Target, a bacterial winged helix-turn-helix domain-containing protein: MFKERREYMTELNPFKDNDPAIIQRLVFNLLNKGGKYSSADISIKLHISDPRGHIAKLRQKGVPILDEWCVSELGNRYKRYFIL

Starting antibody Fv, numbered sequentially along each chain: VH: QVQLVQSGAEVKKPGASVKVSCKASGYTFTDYLINWVRQAPGQGLEWMGWIVPKNGKTNYAQKVQGRVTMTADTSTSTAYMDLRSLRSDDTAVYYCARGFYHDGLIILGYMDVWGQGTTVTVSS VL: DIVMTQTPLSLSVTPGQPASISCKSSQSLLVEDLYNDLYWYLQKPGQPPQLLIYEGSYRFSGVPDRFSGSGSGTDFTLKISRVEAEDVGIYYCMQGVNNTGTFGQGTKVEIK

The two are predicted to dock like this:
Amino acid sequence: MFKERREYMTELNPFKDNDPAIIQRLVFNLLNKGGKYSSADISIKLHISDPRGHIAKLRQKGVPILDEWCVSELGNRYKRYFIL
Amino acid sequence: QVQLVQSGAEVKKPGASVKVSCKASGYTFTDYLINWVRQAPGQGLEWMGWIVPKNGKTNYAQKVQGRVTMTADTSTSTAYMDLRSLRSDDTAVYYCARGFYHDGLIILGYMDVWGQGTTVTVSS
Amino acid sequence: DIVMTQTPLSLSVTPGQPASISCKSSQSLLVEDLYNDLYWYLQKPGQPPQLLIYEGSYRFSGVPDRFSGSGSGTDFTLKISRVEAEDVGIYYCMQGVNNTGTFGQGTKVEIK
Repeated sequence: MFKERREYMTELNPFKDNDPAIIQRLVFNLLNKGGKYSSADISIKLHISDPRGHIAKLRQKGVPILDEWCVSELGNRYKRYFIL
Repeated sequence: QVQLVQSGAEVKKPGASVKVSCKASGYTFTDYLINWVRQAPGQGLEWMGWIVPKNGKTNYAQKVQGRVTMTADTSTSTAYMDLRSLRSDDTAVYYCARGFYHDGLIILGYMDVWGQGTTVTVSS
Repeated sequence: DIVMTQTPLSLSVTPGQPASISCKSSQSLLVEDLYNDLYWYLQKPGQPPQLLIYEGSYRFSGVPDRFSGSGSGTDFTLKISRVEAEDVGIYYCMQGVNNTGTFGQGTKVEIK
């Protein structure tokens, strides 16, 4: 165990832990509370870099995650994800 | 480094109270929950309860409900477990362990860091 | 209350041989039809417990791959493919359903 690596990683951040099972529980918990979230919303709120990959895995497990296309104020298309 | 450091051993008489401290360092104390788990001599592990330091919410095992109070001081990053009306069968090693907490989601069984334990002996 | 039952309670193993520990719960631990709220711990002599397996089958960081968890619902198994001297201790299963915790009785693993 190196001092430089320990000081760089002194605080174990649960949102940066590369643990797909825990990240998927976080994404599921967020969506299951209700509301509609873009990929960017999920990324910011949960501090994760690839919400869409985790959404795909949850869908493979049978979670009924829906999406809809939206248009930003600048005209760009994006998806919002939700559970009814 | 992430660590939980507990207060020292205690010897108590039946009917007394004990307050064990658990000081967290190396992580953001309010980002996790703290479990308390005890182990009587020669016996298995027994979950006692948890506290969420961010909001003070607690949940206690039914066996100790009414005799235990768990608190957290976020200014000192320290959790406390106060057990009252002690009996001889409360003799045990008491552990604190952090569990997962995020935005109302609790994964209490994900106890990745444990304190060193505090021996509490209750005898006449 | 959920009752957690481990078998066997004691296991004596020749080094290099496999070991298997069963944990049965009185109620399903499968939450939201998605994850099993089941954990395995090892308590080595004179140490606090350490997490081995979470959600029934995922190895915690730094746990050797000779440890594996399997099962779902009410029946769970911890396997050690080749027992080493450092694996000696007491193994506990634990459930976390409904934000409450219950440990199994423990399984003591010794070297012959």

All structures and changes in binding reported here are predicted, not measured.

## Design 1: heavy-chain Y32Q and F100L

With heavy-chain Y32Q and F100L, predicted binding goes up relative to the starting design. In CDR-H1, Tyr32 only grazes target Pro14, whereas Gln32 packs against target Phe15. In CDR-H3, Phe100 lies against target Pro14, Ile22 and Leu26, while the smaller Leu100 meets target Phe15 and Ile22 in a shifted pose.

Leucine keeps the position hydrophobic and may let the loops settle more closely around target Phe15, although neither mutation is tested alone. Both are carried forward in the new running best.

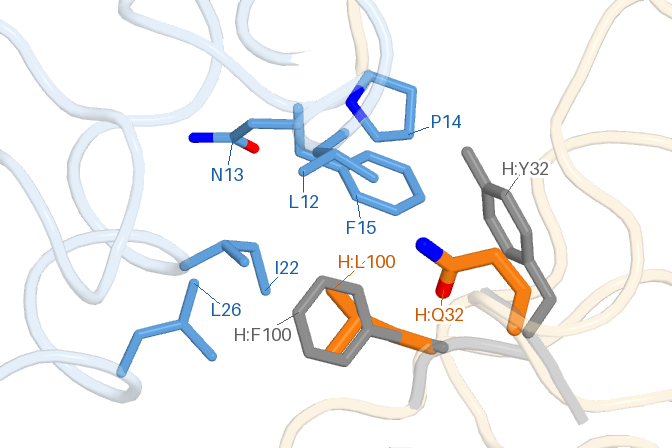
Heavy-chain Y32Q and F100L, with old side chains in gray, new ones in orange and target residues, including Pro14, Phe15, Ile22 and Leu26, in blue. In every panel, a dashed line is a polar contact in that particular model; a bond that most other predictions lack is treated as absent in the text.

## Design 2: heavy-chain L105N and light-chain E32N

The predicted effect of heavy-chain L105N with light-chain E32N, judged against the running best, is about neutral. In CDR-H3, Leu105 rests on target Arg25 and Asn29; Asn105 instead touches target Leu26 and hydrogen-bonds to Asn29. In CDR-L1, Asn32 keeps the contact that Glu32 makes with target Phe28.

The pose shifts, and heavy-chain His102 gains packing on target Phe15 and a hydrogen bond to the backbone of target Leu46. Heavy-chain Asp103 reaches target Lys45 but loses its salt bridge and backbone hydrogen bond to target Lys33, and light-chain Leu34 leaves target Val63. These gains and losses may cancel. Neither mutation is kept.

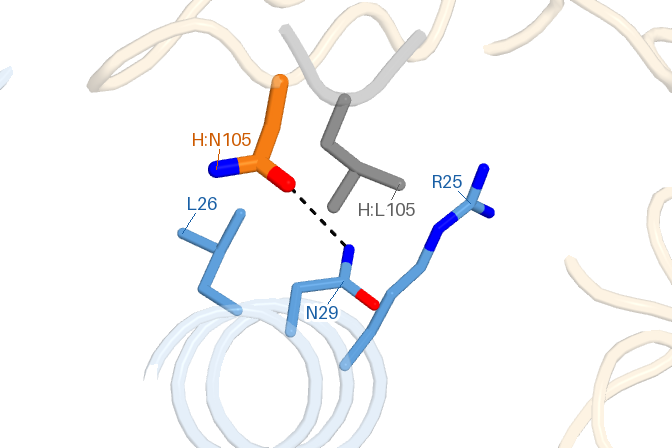
Heavy-chain L105N beside target Arg25, Leu26 and Asn29.

## Design 3: heavy-chain D103E and light-chain Y35R

Modelled binding strength for the variant with heavy-chain D103E and light-chain Y35R is lower than for the running best. Asp103 in CDR-H3 forms a salt bridge and a backbone hydrogen bond with target Lys33, and Tyr35 in CDR-L1 packs against target Arg25 and Phe28.

The variant cannot be placed reliably, so its contacts are unknown. An arginine near target Arg25 could be repelled, and the longer glutamate could misalign the salt bridge. Both mutations are dropped.

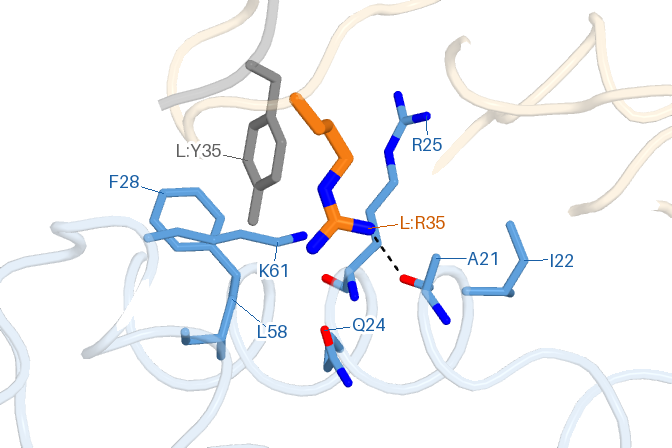
Light-chain Y35R among target residues including Gln24, Arg25, Phe28 and Lys61.

## Design 4: light-chain D37T

Binding to the target under light-chain D37T is predicted to be severely impaired. Asp37 in CDR-L1 forms a salt bridge with target Arg25, which neutral threonine cannot reproduce. No dependable pose emerges, but because the mutation stands alone, loss of this charge pairing is a likely cause. Asp37 stays.

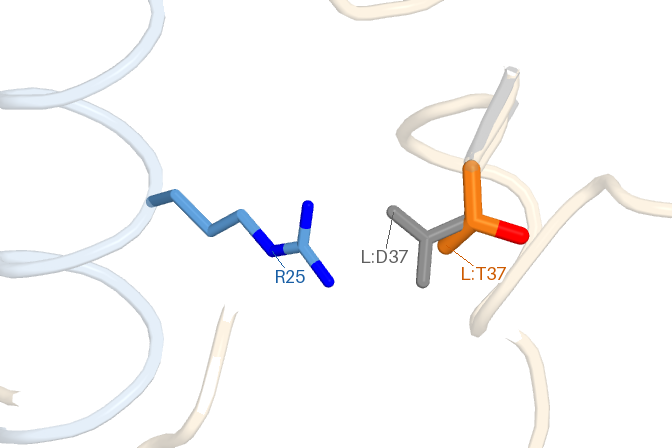
Light-chain D37T near target Arg25, with the variant laid onto the earlier design's pose.

## Design 5: heavy-chain I107T and light-chain Y54W

For heavy-chain I107T with light-chain Y54W, the prediction is greatly reduced binding. Ile107 in CDR-H3 lies against target Arg25, and Tyr54 in the light-chain framework covers target Ile22.

Threonine offers less nonpolar surface to the arginine's aliphatic stem, and tryptophan may be too bulky for the tyrosine's site. With the variant's pose uncertain and the mutations paired, neither explanation can be singled out. The running best is unchanged.

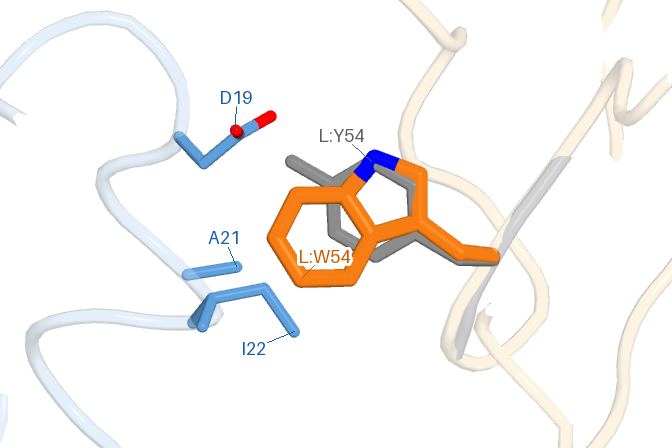
Light-chain Y54W superimposed on the earlier pose, with target Asp19, Ala21 and Ile22.

## Design 6: heavy-chain L105Y and light-chain Y35V

With heavy-chain L105Y and light-chain Y35V, computed binding goes down. In the running best, heavy-chain Leu105 contacts target Arg25 and Asn29, and light-chain Tyr35 spans target Arg25 and Phe28.

A short, branched valine probably cannot cover the same surface as an aromatic ring. However, there is no trustworthy structure to check this against, and the contribution of the new tyrosine cannot be separated. Neither mutation is adopted here.

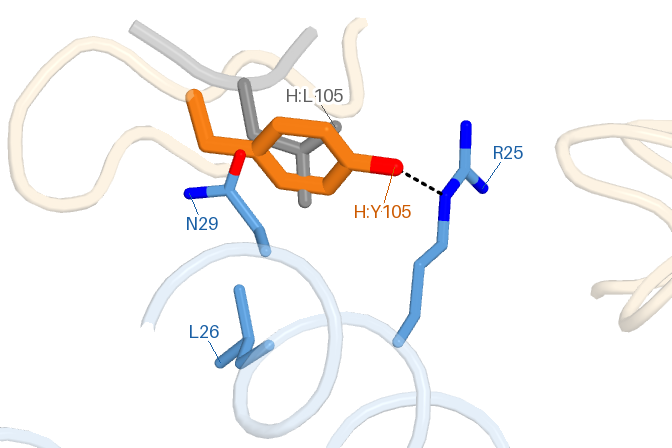
Heavy-chain L105Y with target Arg25, Leu26 and Asn29.

## Design 7: heavy-chain L100Q

The expected effect of heavy-chain L100Q on binding is a large reduction from the running best. Leu100 sits against the nonpolar side chains of target Phe15 and Ile22. Glutamine is of broadly similar size, but its amide would probably lack hydrogen-bond partners on this patch. That reading rests on the old contacts, as the variant's placement is unresolved. Leu100 is retained.

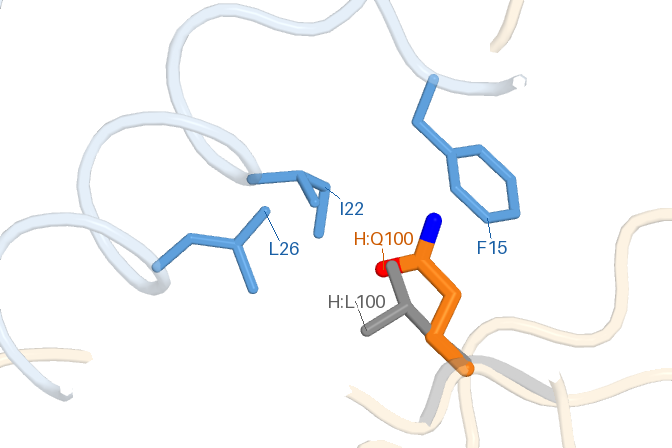
Heavy-chain L100Q overlaid on the earlier pose, beside target Phe15, Ile22 and Leu26.

## Design 8: light-chain L34N and Y35V

Predicted binding strength for the light-chain L34N and Y35V variant is far lower than for the running best. In CDR-L1, Leu34 nestles among target Phe28, Lys61 and Val63, next to the light-chain Tyr35 contact with target Arg25 and Phe28.

Making one residue polar and shrinking its neighbour plausibly strips the hydrophobic cover from target Phe28, though no reliable pose confirms it. Both mutations are discarded.

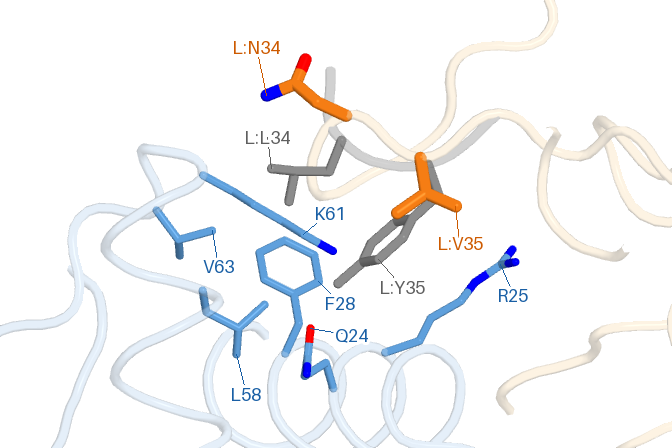
Light-chain L34N and Y35V laid onto the earlier pose, with target residues including Arg25, Phe28, Lys61 and Val63.

## Design 9: heavy-chain L100W and light-chain Y35Q

Under heavy-chain L100W and light-chain Y35Q, modelled binding to the target is strongly impaired. Tryptophan may overfill the space that heavy-chain Leu100 occupies against target Phe15 and Ile22. Glutamine removes the ring that light-chain Tyr35 presents to target Arg25 and Phe28. Either could account for the loss, and the new contacts cannot be assigned with confidence. The running best stands.

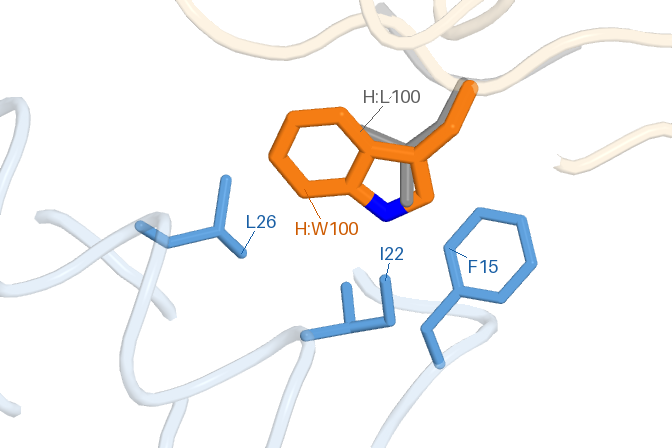
Heavy-chain L100W superimposed on the earlier pose, near target Phe15, Ile22 and Leu26.

## Design 10: light-chain Y54M and Y58F

The prediction for light-chain Y54M with Y58F is reduced binding. Framework Tyr54 packs against target Ile22, whereas Met54 only brushes target Asp19 and Arg25. In CDR-L2, Tyr58 rests on target Ala21, while Phe58 lies against target Arg25.

The antibody adopts a different pose, which suggests that one or both tyrosines help to position it on this target helix. Neither mutation is carried forward.

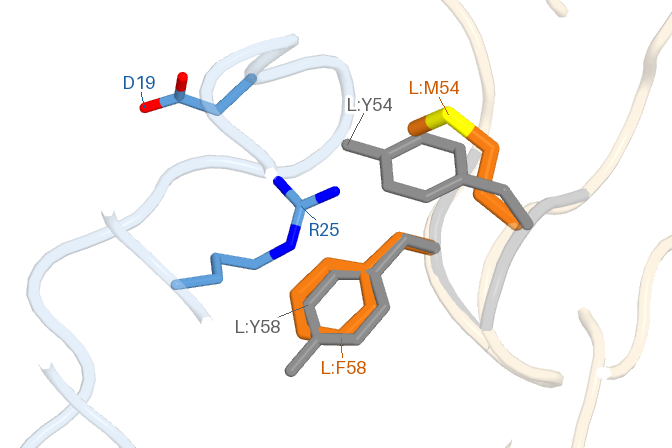
Light-chain Y54M and Y58F with target Asp19 and Arg25, with the old binder laid onto the new pose.

## Design 11: light-chain Y35E and Y54D

With light-chain Y35E and Y54D, predicted binding falls sharply. Carboxylates replace the rings of Tyr35, which meets target Arg25 and Phe28, and Tyr54, which meets target Ile22.

The variant has no well-defined pose. Lost packing and the cost of burying charge probably outweigh any attraction to target Arg25, and nearby target Asp19 may repel light-chain Asp54. Both tyrosines remain in the running best.

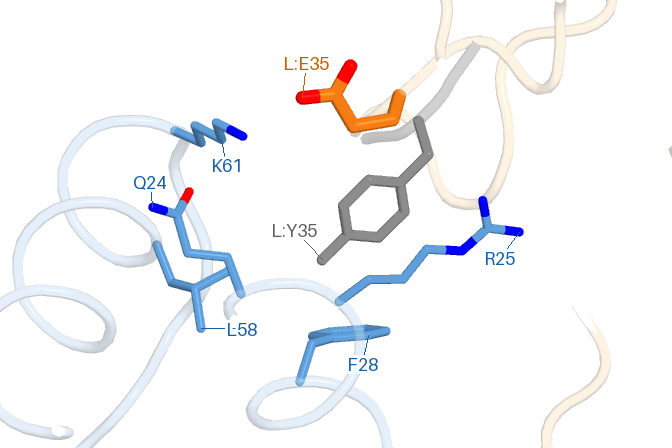
Light-chain Y35E overlaid on the earlier pose, with target residues including Gln24, Arg25, Phe28 and Lys61.

## Design 12: light-chain Y35F

The computed effect of light-chain Y35F on binding, judged against the running best, is an improvement. Phe35 preserves the packing of Tyr35 on target Arg25 and Phe28 and also reaches target Gln24. Elsewhere, heavy-chain Asp112 comes close to the like-charged target Glu11, which is unlikely to help.

The site appears to favor an aromatic ring without the hydroxyl. This fits the losses in designs carrying arginine, valine, glutamine or glutamate here, although each of those has a second mutation. Y35F joins the running best.

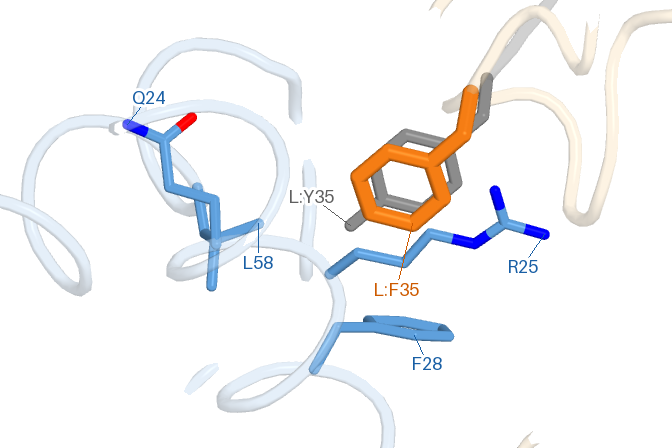
Light-chain Y35F among target Gln24, Arg25, Phe28 and Leu58.

## Design 13: heavy-chain L105N and light-chain D37W

Expected binding strength with heavy-chain L105N and light-chain D37W is far below that of the running best. Heavy-chain Leu105 now contacts target Asn29, and light-chain Asp37 still pairs with target Arg25. The variant's own contacts are undetermined.

D37W is the likelier cause, since it replaces the charge with a bulky ring, D37T alone is very damaging, and L105N appears in the roughly neutral design 2. Neither mutation is kept.

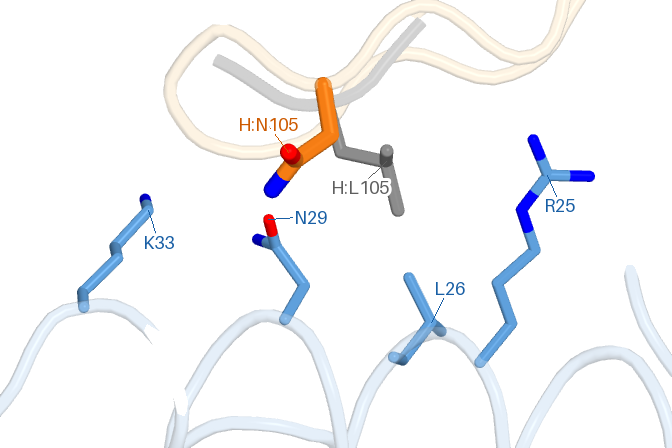
Heavy-chain L105N laid onto the earlier pose, beside target Arg25, Leu26, Asn29 and Lys33.

## Design 14: light-chain E32L

Binding to the target under light-chain E32L is predicted to be impaired. Both Glu32 and Leu32 pack against target Phe28, so the contacts do not explain the loss. The position may be partly exposed to solvent and better served by a polar side chain, despite its aromatic neighbour. Glu32 stays.

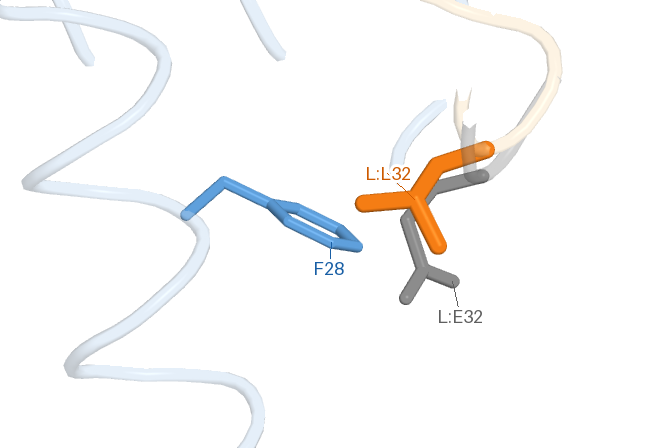
Light-chain E32L next to target Phe28.

## Design 15: heavy-chain I107Y

For heavy-chain I107Y, the prediction is much weaker binding. Tyr107 contacts target Arg25 just as Ile107 does, leaving no lost partner to account for the drop. A close steric fit that suits isoleucine is one possibility, and would be compatible with the loss in the design containing I107T. Ile107 is retained.

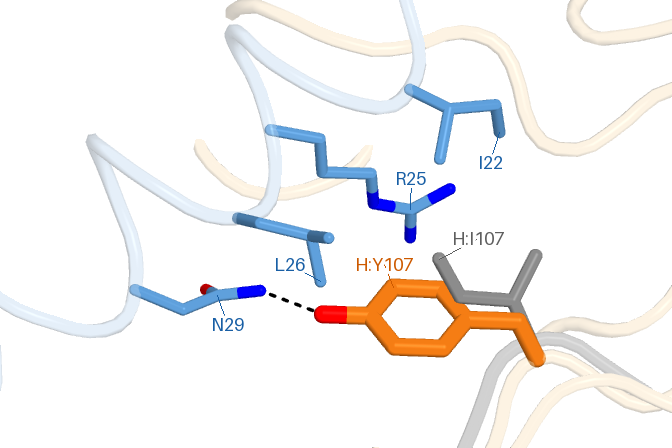
Heavy-chain I107Y with target Ile22, Arg25, Leu26 and Asn29.

## Design 16: heavy-chain H102V and L105Y

With heavy-chain H102V and L105Y, predicted binding rises greatly. In CDR-H3, Val102 keeps the contacts of His102 with target Leu26 and Leu46, now offering them a wholly nonpolar side chain. Where Leu105 touches only target Asn29, Tyr105 also packs against target Arg25 and hydrogen-bonds to it.

Heavy-chain Asp103 gains packing and a salt bridge with target Lys45 while losing its backbone hydrogen bond to target Lys33. Heavy-chain Tyr110 trades a hydrogen bond to target Asp19 for one to the backbone of target Pro14.

A better hydrophobic match and fuller enclosure of target Arg25 may both contribute. Neither mutation is isolated, and L105Y also occurs in the less favorable design 6, with a different partner and background. Both are carried forward.

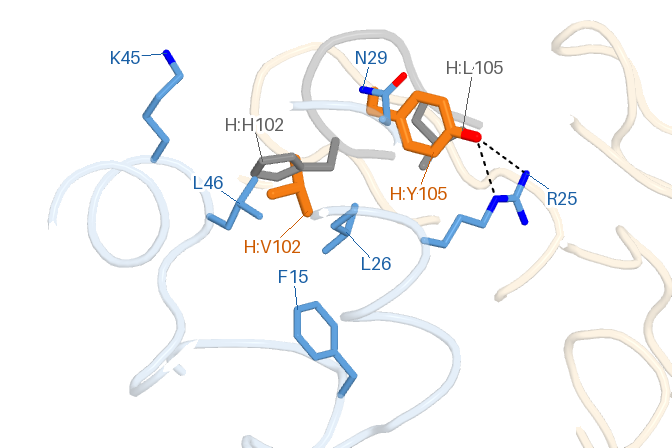
Heavy-chain H102V and L105Y among target Phe15, Arg25, Leu26, Asn29, Lys45 and Leu46.

## Design 17: heavy-chain G26I

The modelled effect of heavy-chain G26I on binding is a large reduction from the running best. Gly26 in CDR-H1 makes a backbone-to-backbone hydrogen bond with target Glu11, whereas Ile26 has no persistent target contact. Heavy-chain Gln32 and Arg98 lose their packing on target Pro14, and heavy-chain Tyr110 loses its hydrogen bond to that residue's backbone. Heavy-chain Asp103 regains its backbone hydrogen bond to target Lys33.

Glycine may permit a backbone conformation or close approach that a branched side chain prevents, so that the mutation loosens the hold on this target loop. Gly26 stays.

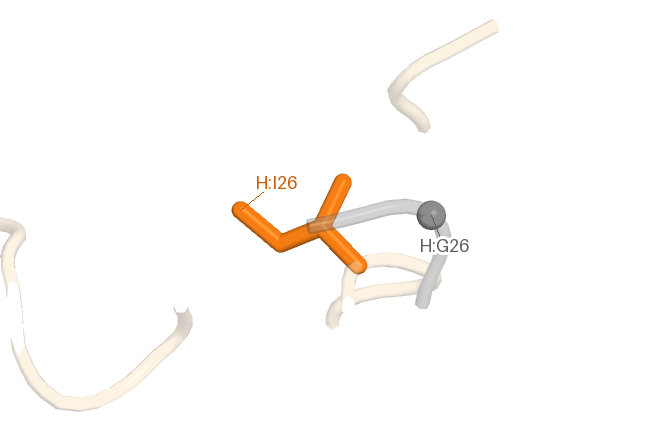
Heavy-chain G26I, with no target residue close enough to be drawn.

## Design 18: light-chain E32Q

Computed binding strength for the light-chain E32Q variant is about level with the running best. Gln32 rests on target Phe28 as Glu32 does. Together with the loss for leucine and the neutral paired design containing asparagine, this suggests that polarity matters more here than negative charge. The mutation is not adopted.

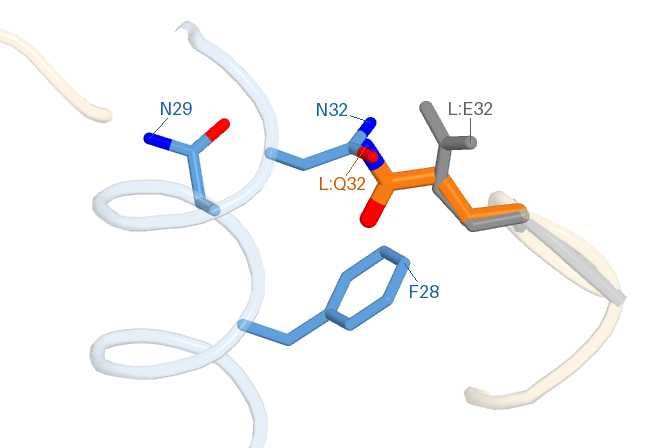
Light-chain E32Q beside target Phe28, Asn29 and Asn32.

## Final design and target preferences

The best design overall is design 16, which is predicted to bind far better than the starting antibody. It carries heavy-chain Y32Q, F100L, H102V and L105Y, and light-chain Y35F.

Final sequence: VH: QVQLVQSGAEVKKPGASVKVSCKASGYTFTDQLINWVRQAPGQGLEWMGWIVPKNGKTNYAQKVQGRVTMTADTSTSTAYMDLRSLRSDDTAVYYCARGLYVDGYIILGYMDVWGQGTTVTVSS VL: DIVMTQTPLSLSVTPGQPASISCKSSQSLLVEDLFNDLYWYLQKPGQPPQLLIYEGSYRFSGVPDRFSGSGSGTDFTLKISRVEAEDVGIYYCMQGVNNTGTFGQGTKVEIK

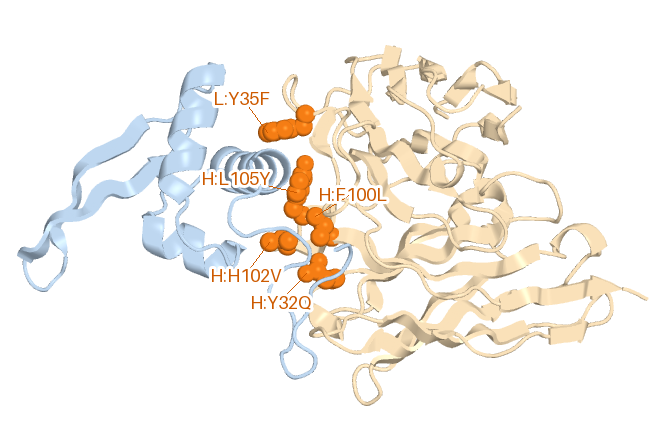
The whole final complex, with the target in pale blue, the binder in pale orange and side chains that differ from the start as orange spheres.

The predictions favor a binder that surrounds target Arg25 with both charge and packing. Light-chain Asp37 and Glu55 supply salt bridges, light-chain Tyr39 and heavy-chain Tyr105 supply hydrogen bonds, and heavy-chain Ile107 and light-chain Phe35 lie against it. Single mutations most directly support keeping the aspartate, isoleucine and phenylalanine.

On the neighbouring nonpolar surfaces, they favor aliphatic side chains of modest size: heavy-chain Leu100 against target Pro14, Phe15 and Ile22, heavy-chain Val102 against target Leu26 and Leu46, and light-chain Leu34 against target Phe28 and Val63. Light-chain Tyr54 and Tyr58 cover target Asp19 to Ile22. Apart from heavy-chain position 100, the evidence for these comes only from paired mutations. Toward the edges, the favored design keeps heavy-chain Gly26 beside target Glu11, acidic heavy-chain Asp103 between target Lys33 and Lys45, and a polar residue at light-chain position 32.

The predictions disfavor removing the charge at light-chain position 37, placing a polar residue at heavy-chain position 100, and adding bulk at heavy-chain positions 26 or 107. They also argue against leucine at light-chain position 32 and, less directly, against small or charged replacements for the rings at light-chain positions 35 and 54.